A nanobody against a Ferrimonas nickel transport protein

The nanobody covers a surface of the Ferrimonas nickel transport protein made mostly of strands and their neighboring loops, where hydrophobic side chains lie among acidic ones. Every structure and binding outcome below is computed, and none has been measured.

Target sequence: MITLKRFTVLASLALFSASALAHFPIMECWQSNDKVQCQAGWTDGGPAQNYPVTLYDYDDNQLAEQMTDAKSMVQFDKPDSDYYLLYDPSHETTIEVDGADVMLR

Starting nanobody sequence: EVQLVESGGGLVQAGGSLRLSCAASGSISNILMIGWYRQAPGKQRVVVASIFSHGSRLYSNSVKGRFTISRDNAKNTVYLQMNSLKPEDTAVYYCWLMLNPRTVYWGQGTQVTVSS

Structure prediction before any mutation:
């Protein structure tokens, strides 16, 4: 697994750029009963454990925050309002999941 | 073979807006990700925003809240709405499509220049 320390990338830009481009955070969410469940990960298949995922309403109020578990999963009570989720494991890019795209499974 | 064609770049004053478009054509069956990279002069190409096949959106933290990525009904055309533009957003913007981690296509690039 390539470490994400930004400070040491200069010497191998072409090779590390290709690897960095293929290694993005990813999160998919779905509704199960009155819960919203999310599976986090990386595009190259790595685990995403112990990262915060935050639930907001459309007024940008934080409704909840949960940490991904040992299976890289997180769960929320589905809010009554419109909502979205944010997931920022690298502090460089953020995944946004709009509640309108969260489907029953 | 996949072809990507960007449009919508140009010169704009700081605080202004631009909308980029990327049309994807060719033999496209299963897209993992489609979106935008940018390359500023003397810098490496970095991700700006992408949409995954399952609908989630990725944003660089430098543009989150200012840029919005969207996809049309066919899901082979993506747009980047760029608001509150800053001089540091000046770059060549490249459309980018990933079928899988080993198969990536790039567009020709479109110049965006933000003057102060």
């Amino acid at each position: 697994m390539i470490t994400l320390k930004r400070f040491t990338v200069l010497a191998s830009l072409a090779l590390f750029s290709a690897s960095a481009l293929a290694h993005f955070p990813i999160m998919e969410c779905w509704q199960s009963n009155d819960k919203v469940q999310c599976q986090a990960g990386w595009t190259d298949g790595g685990p995403a454990q112990n990262y915060p995922v935050t639930l907001y309403d459309y007024d940008d109020n934080q409704l909840a925050e949960q940490m991904t578990d040992a299976k890289s999963m997180v769960q929320f009570d589905k809010p009554d309002s419109d909502y979205y989720l944010l997931y920022d494991p690298s502090h460089e890019t953020t995944i946004e999941v709009d509640g309108a795209d969260v489907m029953l499974r | 073979e996949v072809q990507l064609v960007e449009s919508g770049g140009g010169l704009v004053q700081a605080g202004g807006s631009l909308r980029l478009s990327c049309a994807a054509s060719g033999s496209i069956s299963n897209i993992l990700m489609i979106g935008w990279y940018r390359q500023a002069p003397g810098k490496q190409r970095v991700v700006v925003a992408s949409i995954f096949s399952h609908g989630s959106r990725l944003y660089s933290n430098s543009v989150k809240g200012r840029f919005t990525i969207s996809r049309d009904n066919a899901k082979n055309t993506v747009y980047l709405q760029m608001n509150s533009l800053k001089p540091e957003d000046t770059a060549v913007y490249y459309c980018w499509l990933m079928l899988n981690p080993r198969t990536v296509y790039w567009g020709q690039g479109t110049q965006v220049t933000v003057s102060s």

Residues are numbered sequentially along each chain, not by an antibody scheme. At the outset, the binder's Met33, Tyr37, Val47 and Trp96 gather around target Phe24, while CDR2 runs beside the target strand containing Thr94 and Glu96. All mutations are in the binder, and each candidate is built on and compared with the best design so far, initially this starting sequence.

1. Is the candidate with p.Leu58Trp and p.Trp96Asp predicted to outperform the starting design? No, it falls far short, with no reliable docking position. Leu58 in CDR2 nestles among target Phe24, Pro25, Thr93 and Ile95, and Trp96 in CDR3 also rests against Phe24. Tryptophan may crowd the first site, while aspartate puts a charge beside a hydrophobic ring. Either could be responsible.

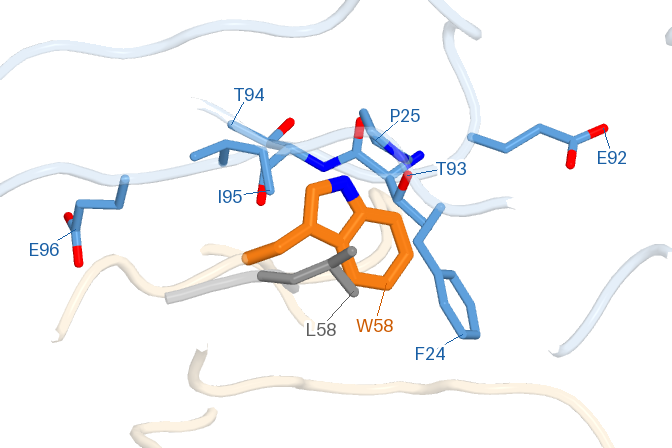
The p.Leu58Trp site near target Phe24, Pro25 and Ile95, with the old side chain gray, the new one orange and target residues blue. Dashes in these pictures mark polar contacts in a single prediction; the text counts only contacts that most of the models share.

2. True or false: p.Arg57His with p.Leu58Tyr would cost the binder some predicted binding. True, a great deal is lost, and the placement becomes uncertain. In CDR2, Arg57 pairs its backbone with target Glu96 and forms a salt bridge to target Asp101. Histidine is shorter and mostly uncharged, and tyrosine may be too bulky for the hydrophobic niche that Leu58 fills.

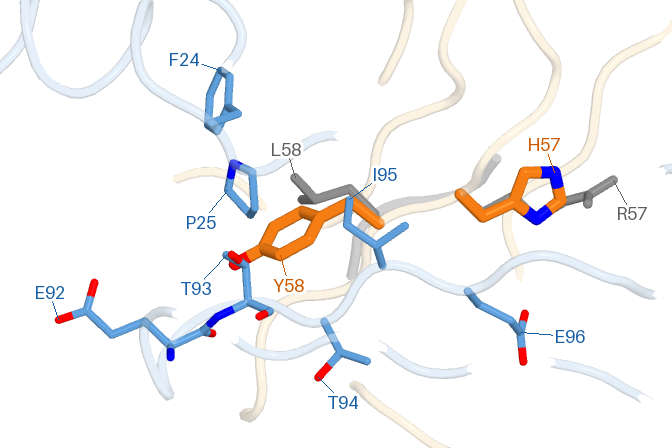
Mutations p.Arg57His and p.Leu58Tyr beside target Phe24, Ile95 and Glu96.

3. Are p.His54Ile and p.Tyr59Asn tolerated without loss of predicted affinity? Yes, it stays about the same, though neither CDR2 mutation is carried forward. Ile54 meets target Ile26 and Glu28 as histidine did, and Asn59 keeps the backbone hydrogen bond to target Thr94, which needs no particular side chain. Elsewhere, binder Leu32 gains contact with target Thr43, while the binder's Ser56 hydrogen bond, Arg57 salt bridge and Leu58 contact with target Pro25 lapse.

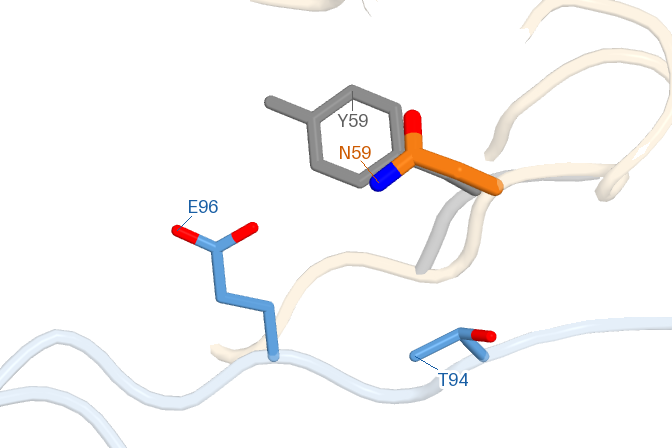
Mutation p.Tyr59Asn beside target Thr94 and Glu96.

4. Which direction does predicted binding move with p.Ser56Asn and p.Arg57Glu? Sharply downward, and no dependable complex emerges. Ser56 in CDR2 hydrogen-bonds to the backbone of target Met27, a close approach that may not suit the larger asparagine. Glutamate at 57 reverses the charge next to target Glu96 and Asp101, probably turning attraction into repulsion.

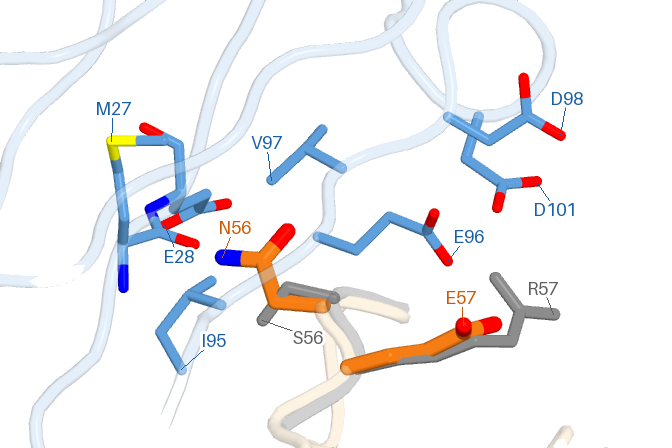
Mutations p.Ser56Asn and p.Arg57Glu near target Met27, Glu96 and Asp101.

5. Does the candidate with p.Ser56Glu and p.Met98Tyr outperform the best design so far in predicted binding? No, it does far worse, and its position on the target is unresolved. Met98 in CDR3 only grazes target Leu21 and Ala22, so it has little contact to lose. The likelier trouble is glutamate, which replaces the small hydroxyl side chain facing target Met27 with a long anion near an acidic surface.

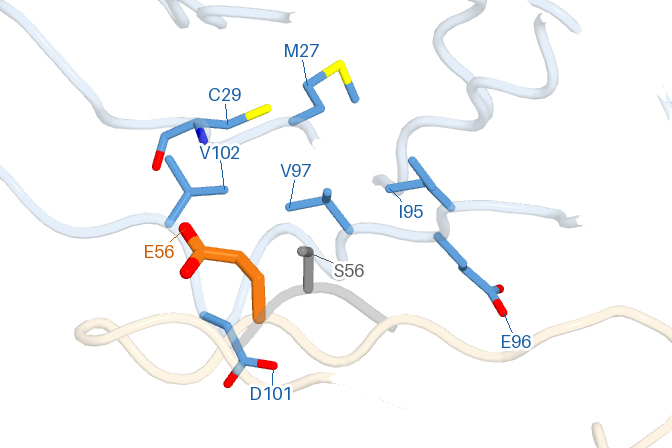
Mutation p.Ser56Glu near target Met27, Glu96 and Asp101.

6. True or false: p.Ser56Leu with p.Tyr59Gln would weaken predicted binding. True, severely, leaving no trustworthy binding arrangement. Leucine has no side-chain group to replace serine's hydrogen bond to target Met27, whereas glutamine could in principle keep the backbone bond to target Thr94. Asparagine, glutamate and leucine are all larger than serine, suggesting limited room at 56, although each came with another mutation.

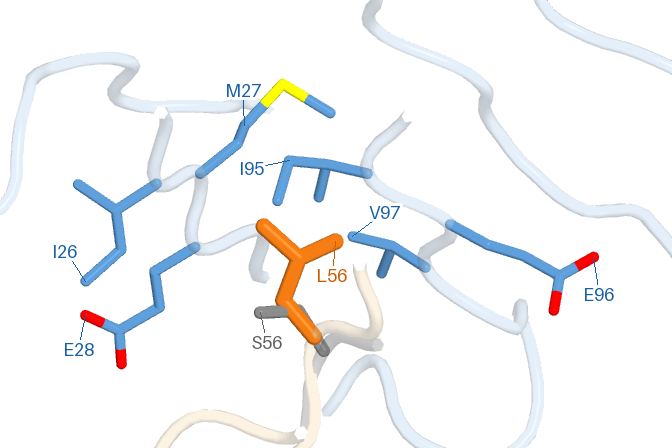
Mutation p.Ser56Leu near target Ile26, Met27 and Ile95.

7. Is predicted affinity preserved with p.Phe52Thr and p.Arg57Phe? No, it drops steeply, and the binder cannot be placed with confidence. Phe52 in CDR2 lies against target Ile26 and Ile95, a hydrophobic patch that threonine is probably too small to cover. Moving an aromatic ring to 57 is unlikely to compensate, since it removes the positive charge facing target Asp101.

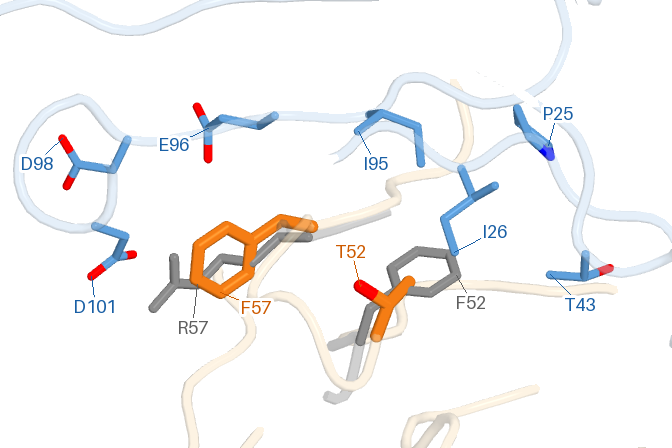
Mutations p.Phe52Thr and p.Arg57Phe near target Ile26, Ile95 and Asp101.

8. Which way does predicted binding go with p.Ser53Tyr and p.Gly55Lys? Upward, and this candidate becomes the best design so far. In CDR2, Ser53 had no consistent contact, and tyrosine now brushes target Glu28. Gly55 only skimmed target Asp101, whereas lysine lies against it. A positive side chain plausibly suits this acidic edge, though no salt bridge appears for it and the two mutations share the credit.

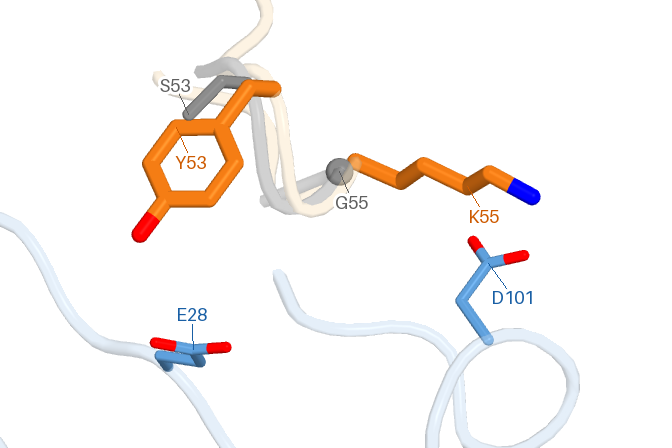
Mutations p.Ser53Tyr and p.Gly55Lys beside target Glu28 and Asp101.

9. Is the candidate with p.Tyr59Phe and p.Met98Tyr predicted to outperform the best design so far? Yes, it does, and both mutations are kept. Phe59 sheds a hydroxyl but retains the backbone bond to target Thr94, and in this setting neither methionine nor tyrosine at 98 touches the target steadily. These contacts do not explain the gain. Still, Tyr98 is evidently acceptable here, which adds to the suspicion of Glu56 in candidate 5.

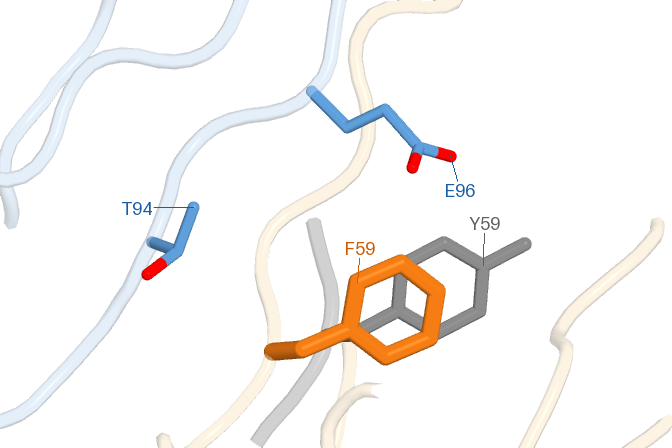
Mutation p.Tyr59Phe beside target Thr94 and Glu96.

10. True or false: p.Leu32Ile with p.Leu58Phe would sacrifice predicted binding. True, the loss is large, and no convincing complex forms. Leu32 in CDR1 makes only glancing contact with target Ile26, whereas Leu58 is surrounded by target Phe24, Pro25, Thr93 and Ile95. All three aromatic replacements at 58 have fared badly, suggesting that shape matters as well as hydrophobicity, though none was tested alone.

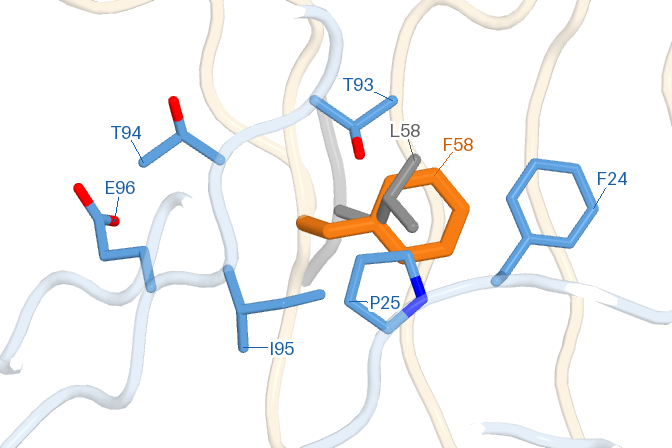
Mutation p.Leu58Phe among target Phe24, Pro25, Thr93 and Ile95.

11. Are p.Tyr53Asn and p.Lys55Glu tolerated without loss of computed affinity? No, much of it is lost. Asn53 gives up the light touch on target Glu28, and Glu55 still lies against target Asp101, now setting like charges together, which is probably unfavorable. The binder's Met33 and Lys64 also lose target Phe24 and Leu86, respectively, although its Trp96 picks up target Leu21.

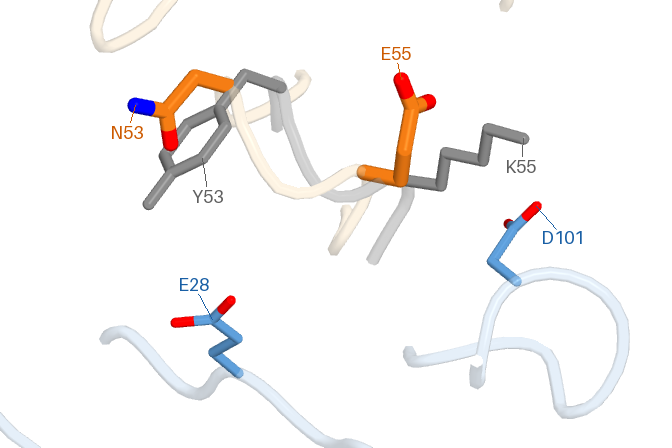
Mutations p.Tyr53Asn and p.Lys55Glu beside target Glu28 and Asp101.

12. In which direction do p.Phe52Tyr and p.Arg57Ser shift predicted binding? Far downward, with the docking left in doubt. Tyrosine keeps the ring at 52 but brings a polar hydroxyl toward target Ile26 and Ile95. Serine at 57 has neither the reach nor the charge for the salt bridge to target Asp101. That loss could suffice, so the hydroxyl's effect remains unknown.

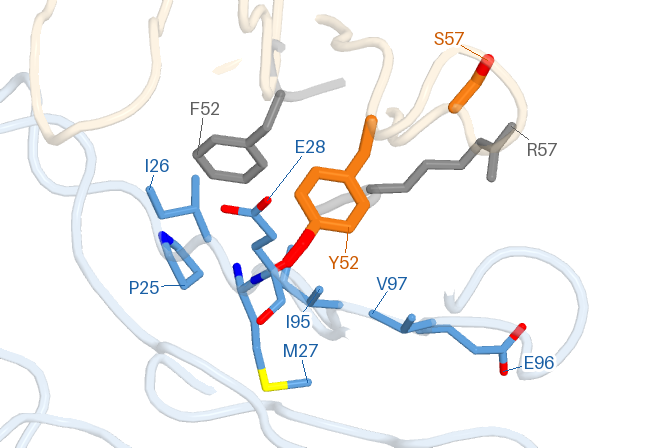
Mutations p.Phe52Tyr and p.Arg57Ser near target Ile26, Ile95 and Glu96.

13. Does the candidate with p.Leu32Pro and p.Arg57Asp surpass the best design so far in modelled binding? No, it trails badly and finds no well-defined position. Leu32 has just a faint contact with target Ile26, but proline could distort CDR1. Aspartate at 57, like glutamate earlier, replaces a salt bridge with a negative charge facing target Glu96 and Asp101.

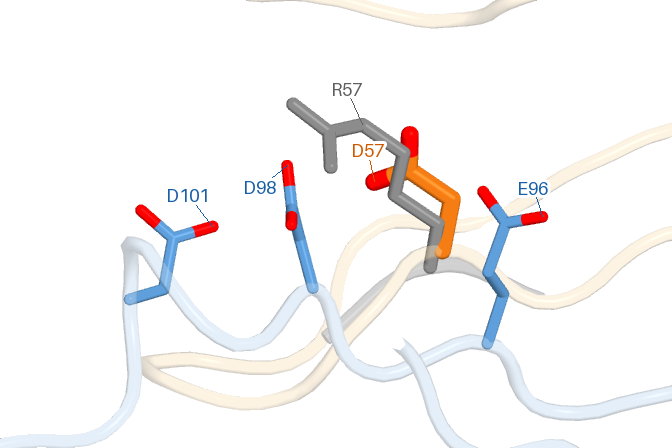
Mutation p.Arg57Asp near target Glu96, Asp98 and Asp101.

14. True or false: p.His54Ile with p.Lys55Asn would cost predicted binding. True, and the cost is heavy. Ile54 maintains contact with target Ile26 and Glu28, and Asn55 with target Asp101, while binder Lys64 parts from target Leu86. Because Ile54 was tolerated in candidate 3, albeit in another background, the missing lysine is the stronger suspect. Merely touching the target's aspartate seems less useful than offering it a positive charge.

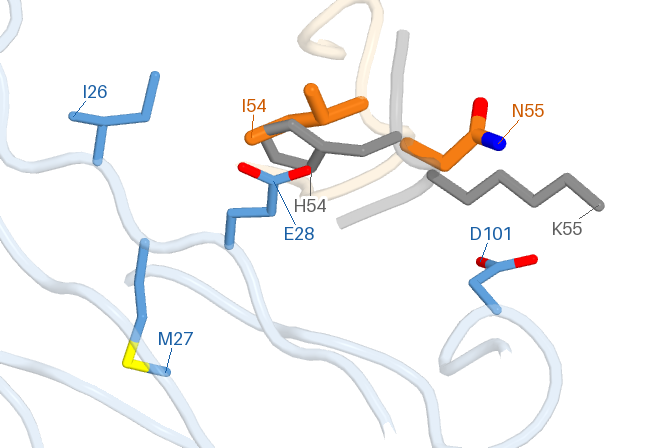
Mutations p.His54Ile and p.Lys55Asn near target Ile26, Glu28 and Asp101.

15. Are p.Pro101Asp and p.Arg102Gly tolerated without loss of predicted affinity? Yes, it even improves, making this the best design so far. Neither original CDR3 residue contacts the target steadily, and both replacements just reach target Leu21. More notably, binder Tyr98 now rests against target Ala22 and hydrogen-bonds to its backbone. Removing proline and adding glycine may let the loop settle closer, so the benefit could be indirect.

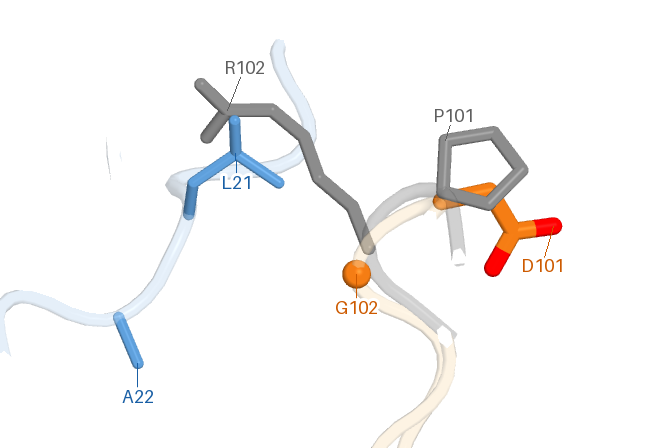
Binder mutations p.Pro101Asp and p.Arg102Gly near target Leu21 and Ala22.

16. Where does predicted binding head with p.Phe52Asn and p.Gly102Arg? Steeply downward. Phe52, by now spanning target Ile26, Thr43 and Ile95, gives way to a small polar residue that only grazes target Glu28, probably leaving the patch uncovered. Arg102 loses the light contact with target Leu21, which binder Val104 now meets. Also gone are the binder's Tyr98 hydrogen bond, its Leu32 contact with target Thr43 and its Leu58 contact with target Phe24.

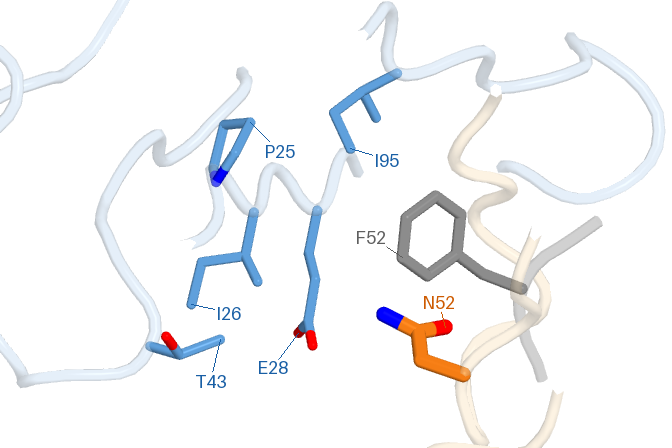
Mutation p.Phe52Asn near target Ile26, Glu28, Thr43 and Ile95.

17. Is the candidate with p.Leu32Ile and p.Phe59Trp expected to outperform the best design so far? No, it underperforms by a wide margin. Trp59 keeps the backbone bond to target Thr94 and hydrogen-bonds to target Glu96, which phenylalanine simply leaned against. However, Ile32 loses target Thr43, as does binder Phe52, and the binder's Tyr98 hydrogen bond and Lys64 contact with target Leu86 disappear. These scattered losses apparently outweigh the new bond.

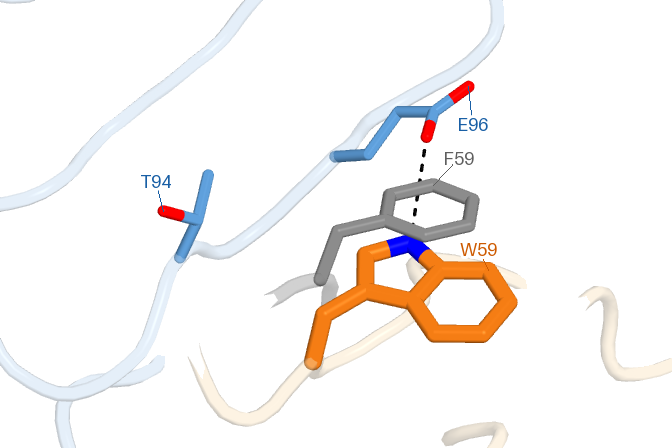
Mutation p.Phe59Trp beside target Thr94 and Glu96.

18. True or false: p.Arg57Asn with p.Tyr98Phe would reduce predicted binding. True, greatly. In the best design so far, Arg57 makes its salt bridge with target Glu96, and asparagine retains only the backbone pairing. Phe98, lacking the hydroxyl, loses both the hydrogen bond and the packing at target Ala22 and merely brushes target Leu21. Binder Leu32 and Phe52 also leave target Thr43. Each mutation removes a polar interaction, so both may contribute.

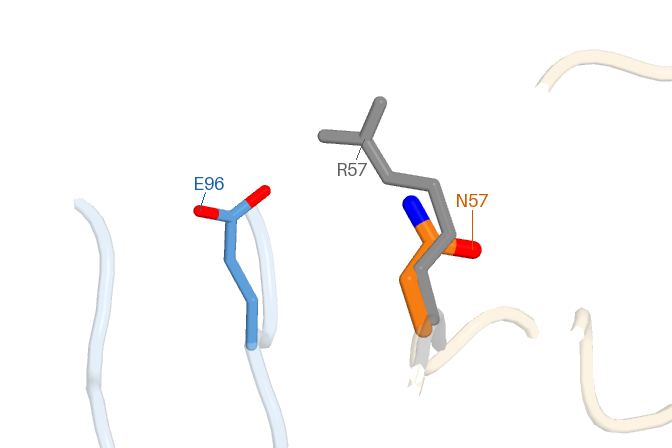
Mutation p.Arg57Asn beside target Glu96.

The best design overall is candidate 15, carrying p.Ser53Tyr, p.Gly55Lys, p.Tyr59Phe, p.Met98Tyr, p.Pro101Asp and p.Arg102Gly. It is predicted to bind far better than the starting design, with a confidently modelled interface.

Final nanobody sequence: EVQLVESGGGLVQAGGSLRLSCAASGSISNILMIGWYRQAPGKQRVVVASIFYHKSRLFSNSVKGRFTISRDNAKNTVYLQMNSLKPEDTAVYYCWLYLNDGTVYWGQGTQVTVSS

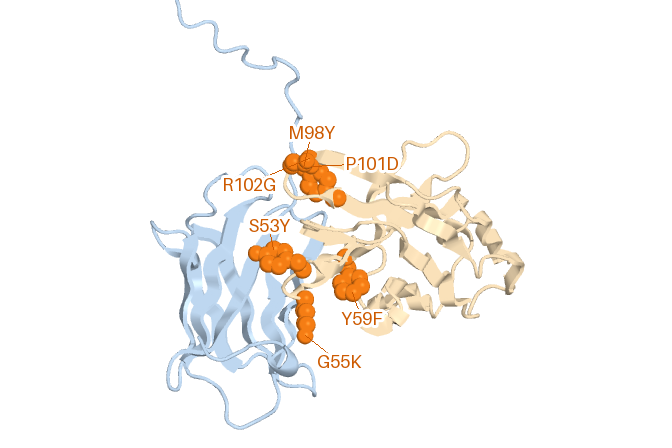
The whole final complex, with the target pale blue, the binder pale orange and side chains that differ from the start shown as orange spheres.

The predictions favor a binder with a fitted hydrophobic center: Leu58, Met33, Tyr37, Val47 and Trp96 around target Phe24, and Phe52 across target Ile26, Thr43 and Ile95. Beside it, the backbones of binder residues 57 and 59 pair with target Glu96 and Thr94. Framework Asn61, never varied, hydrogen-bonds to target Asp88, His91, Glu92 and Thr94.

Around that center, they favor positive Lys55 and Arg57 facing the target's acidic residues, small Ser56 at the backbone of target Met27, and Leu32 against target Thr43. They also favor Phe59, and a CDR3 that brings Tyr98 to target Ala22. They disfavor aromatics at binder position 58, more polar residues at 52, larger ones at 56, and loss or reversal of the charge at 55 or 57. Because every candidate combines two mutations, these preferences for individual positions remain inferences.